Researcher: The target is a MafI family immunity protein from Gottfriedia: MNLNSQIKNIVEGMSELSKNDIQAINELLVHDEWGVALEHLCASLIEDNINISNEQFIEIRNIGEKMKMESSLWEELNYFIR

The starting binder is an antibody Fv: VH: EVQLVESGGGLVQPKGSLKLSCAASGFTLRYAFMNWVRQAPGKGLEWVARISISIFNYVTYYADSVKDRFTISRDDSQSMLYLQMNNLKTEDTAMYYCVRGFLQYWGQGTSVTVSS VL: DIQMTQSPASLSASVGETVTITCRASGNIKNYLAWFQQKQGKSPQLLVYNAAFLADGVPSRFSGSGSGTQYSLKINSLQPEDFGSYYCQHYYDNPWTFGGGTKLEIK

What does the site look like?

Modeller: It is largely helical. The heavy chain meets the target's acidic E39, E47, E75 and E76 and the nonpolar A43, I46 and L73. The light chain covers N49 and the target's tail, including Y79 and F80. All structures and binding outcomes here are computed, not measured. Numbering is sequential along each chain, and I label binder residues heavy-chain or light-chain. The parent sequence is the best design so far.

Researcher: Does light-chain Y32L help or hurt?

Modeller: Neither, by prediction, so the parent sequence stays. In CDR-L1, tyrosine hydrogen-bonds to N51 and the N49 backbone and lies against F80 and R82. Leucine only packs against N49 and F80, but light-chain N50 and Y91 gain hydrogen bonds to the target backbone, which may compensate.

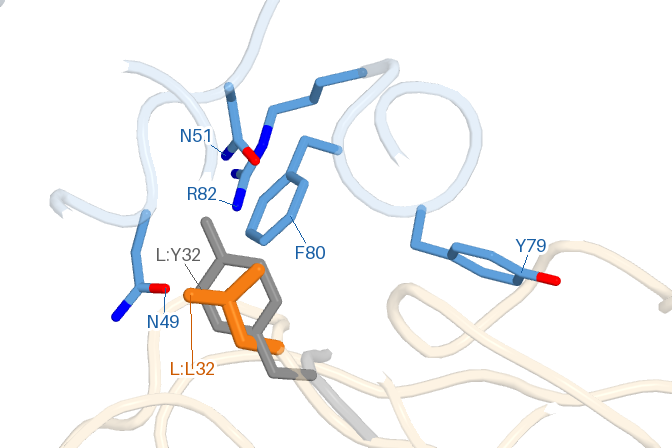
Light-chain Y32L near N49, N51, F80 and R82, with the old side chain gray, the new one orange and target residues blue. Only one of the repeated predictions is pictured each time, with dashes for its possible hydrogen bonds; the discussion ignores those that don't recur across predictions.

Researcher: Suppose we introduce heavy-chain F56L. What happens to binding?

Modeller: Predicted binding increases, and the mutation is kept. This CDR-H2 phenylalanine rests on A43, S44 and E47. Leucine gives up S44, and heavy-chain Y31 loses its hydrogen bond to E39. Lost contacts don't explain a gain, but a smaller side chain may fit this helix face more comfortably.

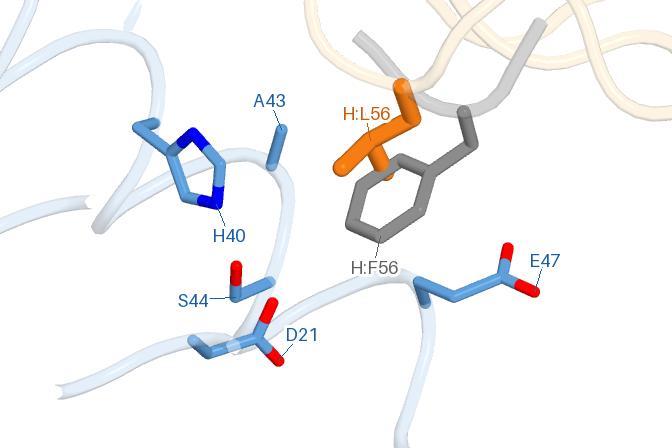
Heavy-chain F56L beside A43, S44 and E47.

Researcher: Weaker or stronger: the binder with heavy-chain L56V?

Modeller: Neither, in the prediction, so leucine remains. Valine holds A43 but no longer reaches E47, while heavy-chain Y31 recovers its bond to E39. Either aliphatic side chain seems adequate here.

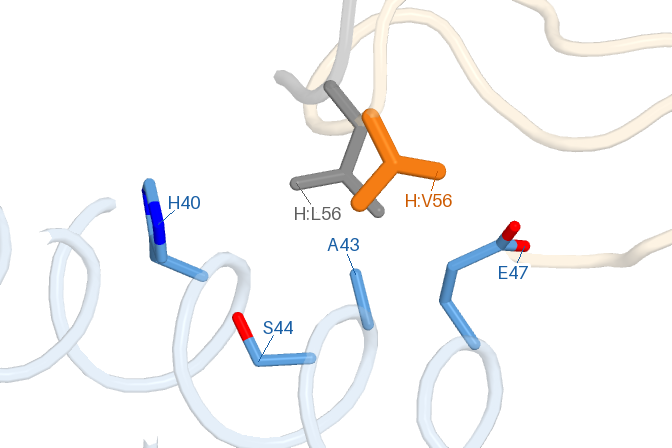
Heavy-chain L56V beside A43 and E47.

Researcher: With heavy-chain Q104A and light-chain Y92G, is the binder stronger than the parent sequence, or weaker?

Modeller: It is modelled as stronger, and both mutations carry forward. The CDR-H3 glutamine hydrogen-bonds to E76 and packs against Y79, whereas alanine only grazes Y79. In CDR-L3, glycine lacks the tyrosine's backbone bond to N49. However, light-chain Y32 gains packing with F80, and light-chain Y91 bonds to the Y79 backbone. Trimming may let these neighbours settle, though neither mutation can be credited alone.

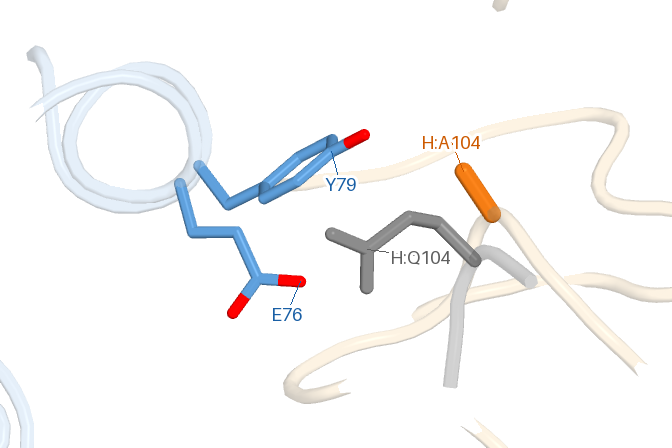
Heavy-chain Q104A near E76 and Y79.

Researcher: Are heavy-chain F33Y and A104G together a neutral change?

Modeller: No, they are predicted to be detrimental, so both are dropped. The CDR-H1 phenylalanine packs against A43, I46 and E47. Tyrosine keeps I46 and hydrogen-bonds to E47 but leaves A43. Glycine, like alanine, hardly reaches Y79. The hydroxyl might displace the ring, or glycine might loosen CDR-H3; this design can't separate the two.

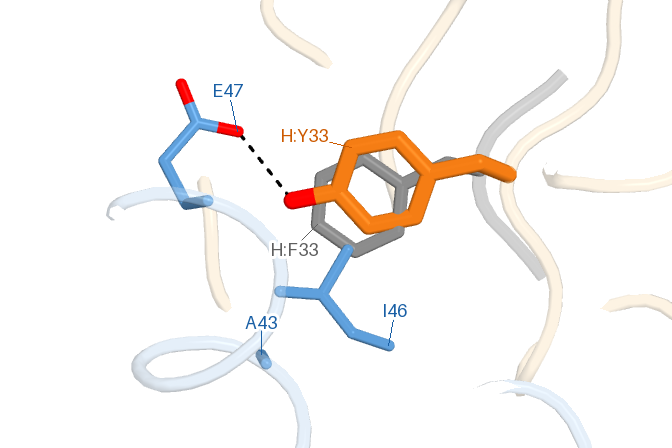
Heavy-chain F33Y beside A43, I46 and E47.

Researcher: What happens to affinity when heavy-chain T28R is introduced?

Modeller: Computed affinity falls, and threonine stays. In CDR-H1, it hydrogen-bonds to E70 and, through its backbone, to S72. Arginine merely lies against E70, with no salt bridge despite the opposite charges. Losing the backbone anchor may be the cost.

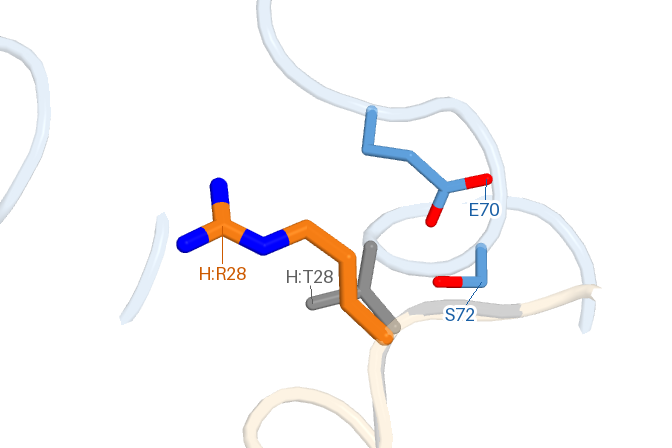
Heavy-chain T28R near E70 and S72.

Researcher: Do heavy-chain R100Q and light-chain Y91N help or hurt?

Modeller: They hurt badly in the prediction and are discarded. The CDR-H3 arginine forms salt bridges with E75 and E76, while neutral glutamine offers just a hydrogen bond to E76. In CDR-L3, asparagine retains the backbone bond to N49 but loses the tyrosine's hold on Y79 and F80. Charge pairing and aromatic packing go together, so either could be responsible.

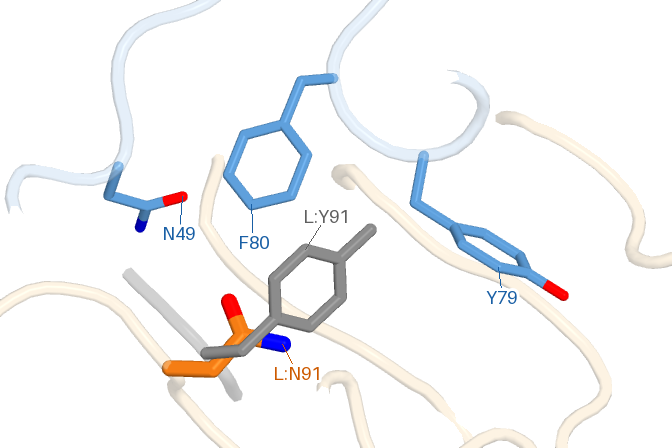
Light-chain Y91N near N49, Y79 and F80.

Researcher: Say we introduce heavy-chain I55V. What does binding do?

Modeller: It is expected to increase, and this becomes the parent sequence. The CDR-H2 isoleucine packs against H40. Valine touches both E39 and H40, and heavy-chain L56 now reaches H40 too. Removing one carbon probably lets the loop sit more snugly on the helix.

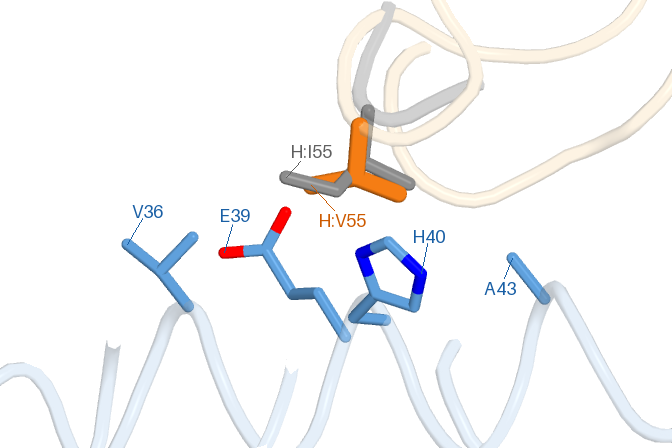
Heavy-chain I55V beside E39 and H40.

Researcher: Weaker or stronger with heavy-chain F33Y and L56F?

Modeller: Much weaker, as modelled, so neither is kept. Tyrosine again trades A43 packing for a hydrogen bond to E47. Phenylalanine gains S44 but loses H40, while heavy-chain V55 shifts from E39 to A43 and heavy-chain Y61 loses its packing with E47. The enlarged side chains may crowd this helix, though their shares are unclear.

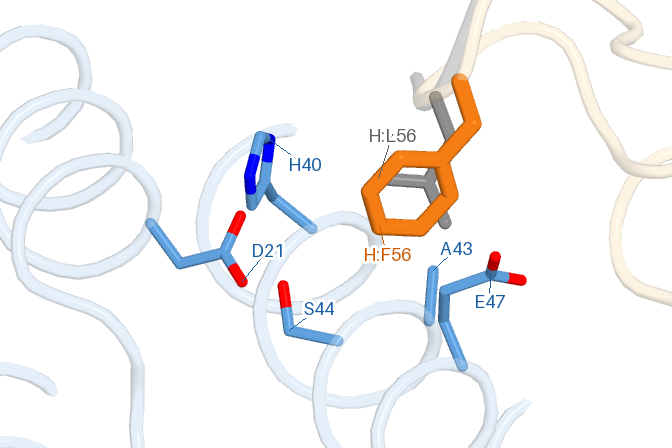
Heavy-chain L56F among H40, A43, S44 and E47.

Researcher: Which describes the design with heavy-chain F27W, Y31R and F33P plus light-chain G92N: a stronger binder or a weaker one?

Modeller: A far weaker one by prediction, and the parent sequence stands. No reliable bound arrangement emerges, so I can't describe new contacts. In the parent sequence, heavy-chain Y31 covers E39, E70, S72 and L73, and heavy-chain F33 covers A43, I46 and E47. Heavy-chain F27 and light-chain G92 only brush the target. Losing the broad aromatic packing is a plausible cause, but it isn't isolated.

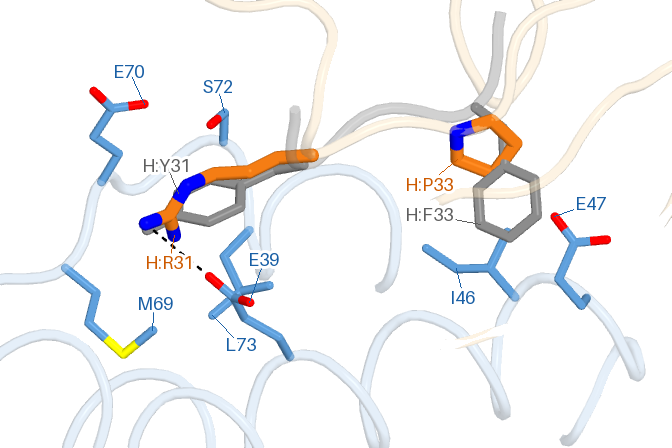
Heavy-chain Y31R and F33P with E39, I46, E47, E70, S72 and L73.

Researcher: Is the pair light-chain F53R and N94P neutral for binding?

Modeller: No, it is predicted to be beneficial, and both are retained. The CDR-L2 phenylalanine has no lasting target contact, whereas arginine, a long hydrogen-bond donor, reaches the I81 backbone. Light-chain N50 also trades its bond to the Y79 backbone for one to R82. Neither asparagine nor proline engages the target from CDR-L3. Arginine offers the visible explanation, but proline could help by stiffening its loop.

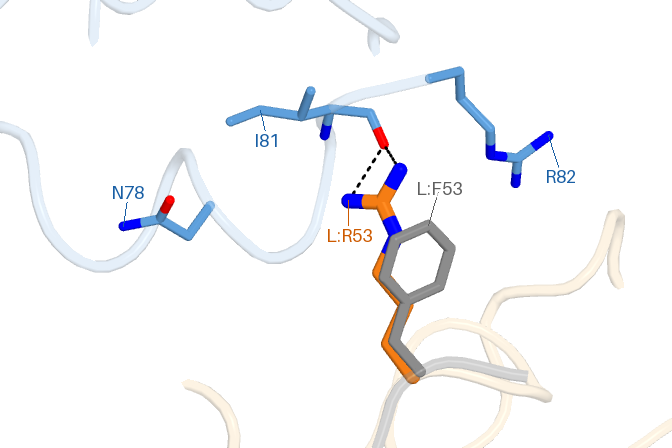
Light-chain F53R near N78, I81 and R82.

Researcher: What happens to affinity with light-chain D93N?

Modeller: Predicted affinity holds steady, so aspartate stays. Both side chains hydrogen-bond to N49 from CDR-L3, suggesting that this contact doesn't need a charge.

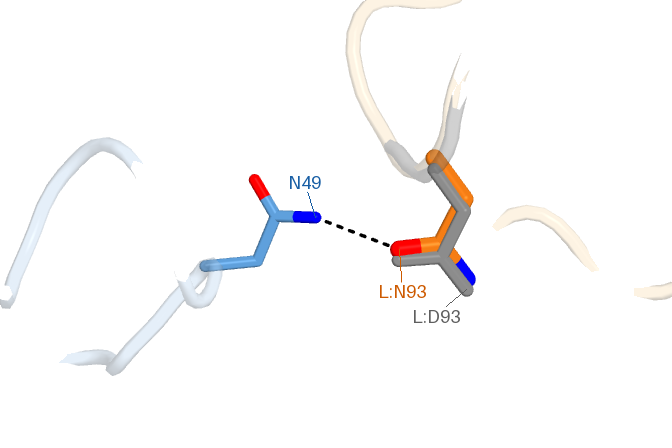
Light-chain D93N beside N49.

Researcher: Does heavy-chain L56F alone help or hurt?

Modeller: It hurts predicted binding severely, and leucine is kept. The ring again swaps H40 for S44. Farther away, heavy-chain Y31 leaves M69, and light-chain N50 and Y91 lose hydrogen bonds to R82 and the Y79 backbone. Extra bulk here seems to disturb how the whole Fv sits, even without a mutation at heavy-chain 33.

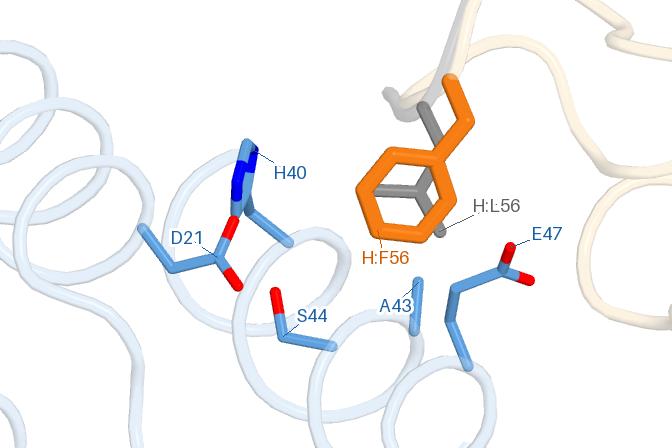
Heavy-chain L56F with H40, A43, S44 and E47.

Researcher: Suppose we introduce heavy-chain I53T and L103F with light-chain Y91L and W96Y. What happens to binding?

Modeller: Computed binding increases, and all four carry forward. In CDR-H2, threonine barely meets A43, where isoleucine packs. Light-chain L91 gives up the tyrosine's packing and hydrogen bond with Y79 and only skims N49, though light-chain N50 regains a bond to the Y79 backbone. Heavy-chain R30 adds packing with E39. The other two positions, in CDR-H3 and CDR-L3, have no stable target contact before or after. The contacts don't account for the gain, but they suggest that tyrosine at light-chain 91 is replaceable in this setting.

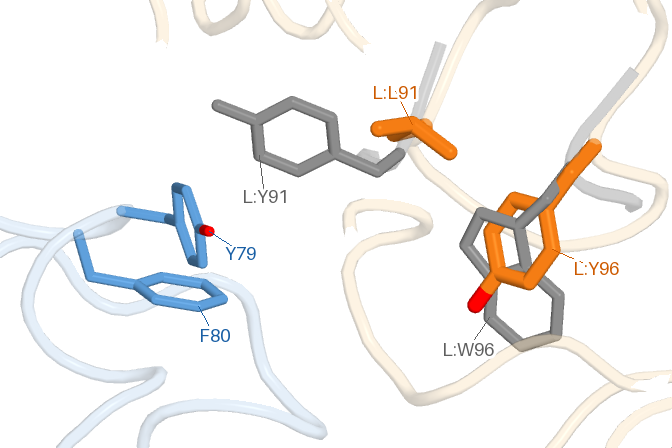
Light-chain Y91L and W96Y near Y79 and F80.

Researcher: Weaker or stronger: the binder with heavy-chain T28Y?

Modeller: Neither, as modelled, so threonine remains. Tyrosine loses the side-chain hydrogen bond to E70 but preserves the packing there and the backbone bonds to E70 and S72. Set beside the arginine design, this suggests that backbone anchoring matters more than the threonine hydroxyl.

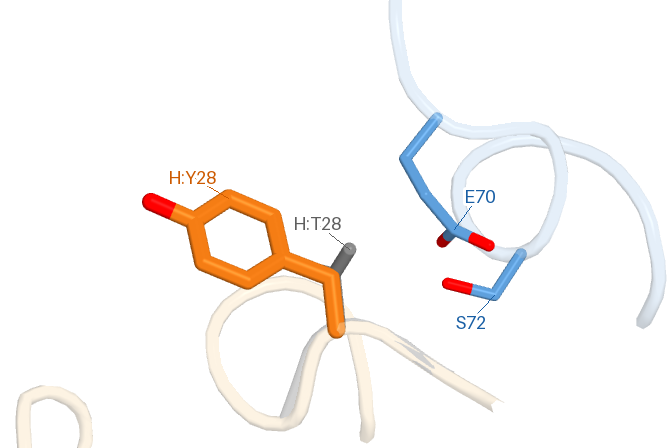
Heavy-chain T28Y near E70 and S72.

Researcher: Is the heavy-chain R30V design a stronger binder than the parent sequence, or a weaker one?

Modeller: A weaker one, by prediction, and arginine stays. From CDR-H1, it lies along E39 and forms a salt bridge with it. Short, uncharged valine scarcely reaches E39, and heavy-chain Y31 loses contact with E70. This glutamate appears to favor a long, positive partner.

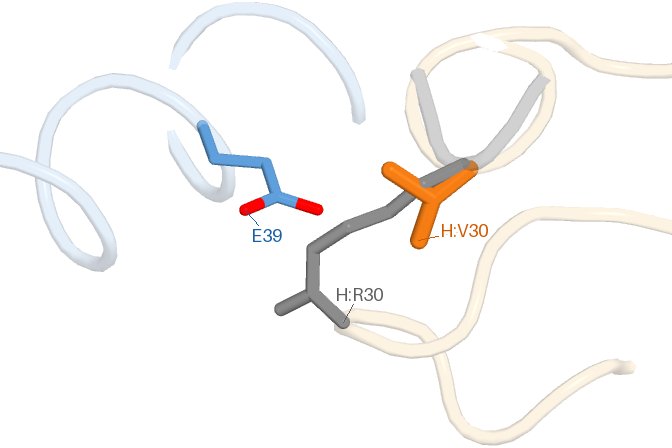
Heavy-chain R30V beside E39.

Researcher: Are heavy-chain Y31K and light-chain Y49V neutral together?

Modeller: No, they are predicted to be highly detrimental and are dropped. In the parent sequence, heavy-chain Y31 spans E39, M69, E70, S72 and L73, while light-chain Y49, in the framework, packs against Y79. The mutant has no trustworthy docked structure. Lysine and valine probably can't replace those broad rings, but I can't divide the blame.

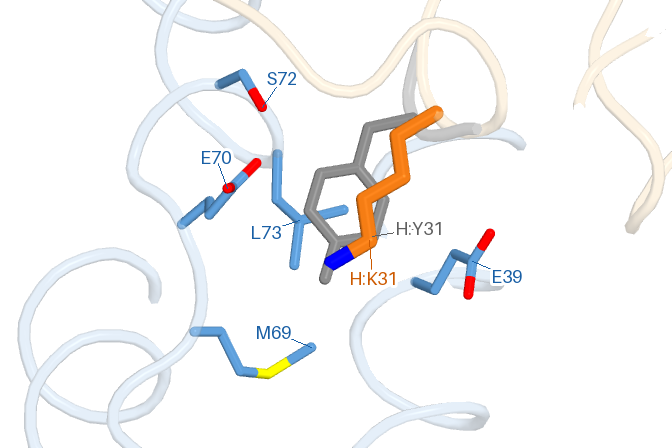
Heavy-chain Y31K with E39, M69, E70, S72 and L73.

Researcher: What happens to affinity with light-chain Y49L alone?

Modeller: Expected affinity falls, so tyrosine is retained. Leucine still touches Y79, and heavy-chain F102 gains packing with I46 and E76, while light-chain R53 moves its backbone partner from I81 to N78. These changes don't clearly explain the loss, but a flat ring may match Y79 better than a branched side chain does.

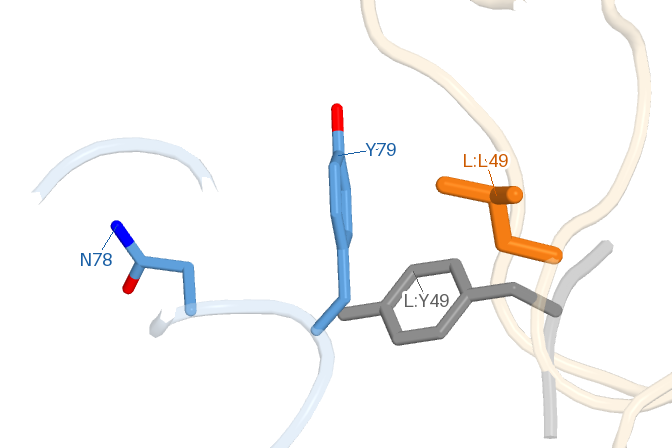
Light-chain Y49L beside N78 and Y79.

Researcher: Which design is best overall?

Modeller: The one combining heavy-chain I53T, I55V, F56L, L103F and Q104A with light-chain F53R, Y91L, Y92G, N94P and W96Y. It has a confidently modelled interface and is predicted to bind far better than the starting Fv: VH: EVQLVESGGGLVQPKGSLKLSCAASGFTLRYAFMNWVRQAPGKGLEWVARISTSVLNYVTYYADSVKDRFTISRDDSQSMLYLQMNNLKTEDTAMYYCVRGFFAYWGQGTSVTVSS VL: DIQMTQSPASLSASVGETVTITCRASGNIKNYLAWFQQKQGKSPQLLVYNAARLADGVPSRFSGSGSGTQYSLKINSLQPEDFGSYYCQHLGDPPYTFGGGTKLEIK

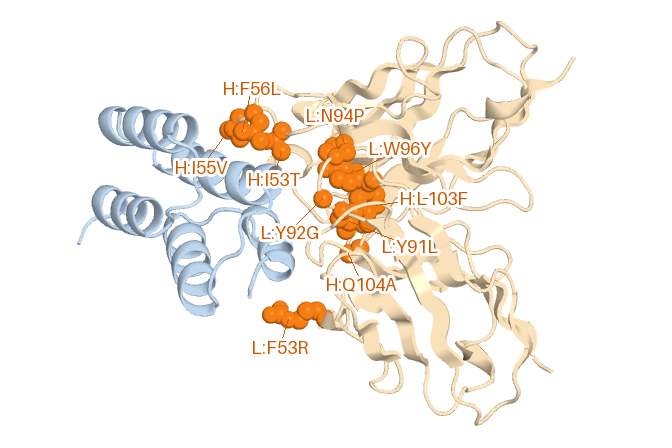
The final complex, with the target pale blue, the binder pale orange and side chains that differ from the start as orange spheres.

Researcher: What does this target want from a binder?

Modeller: The predictions favor arginine at heavy-chain 30 facing E39, compact aliphatic residues at heavy-chain 55 and 56 against the helix around H40 and A43, and tyrosine at light-chain 49 against Y79. They also favor preserving the backbone bonds from heavy-chain 28 to E70 and S72.

Less certainly, since the evidence comes from combined mutations, they favor the rings of heavy-chain Y31 and F33, the salt bridge from heavy-chain R100 to E76, light-chain R53 reaching the I81 backbone, and small residues at heavy-chain 104 and light-chain 92. Heavy-chain Y61 bonding to E47 and heavy-chain F102 packing against Y79 and F80 also carry the modelled interface, though neither is varied.

They disfavor phenylalanine at heavy-chain 56, shortening heavy-chain R30 to valine, and leucine at light-chain 49. Adding positive charge just because a glutamate is nearby is also unreliable, as heavy-chain T28R illustrates.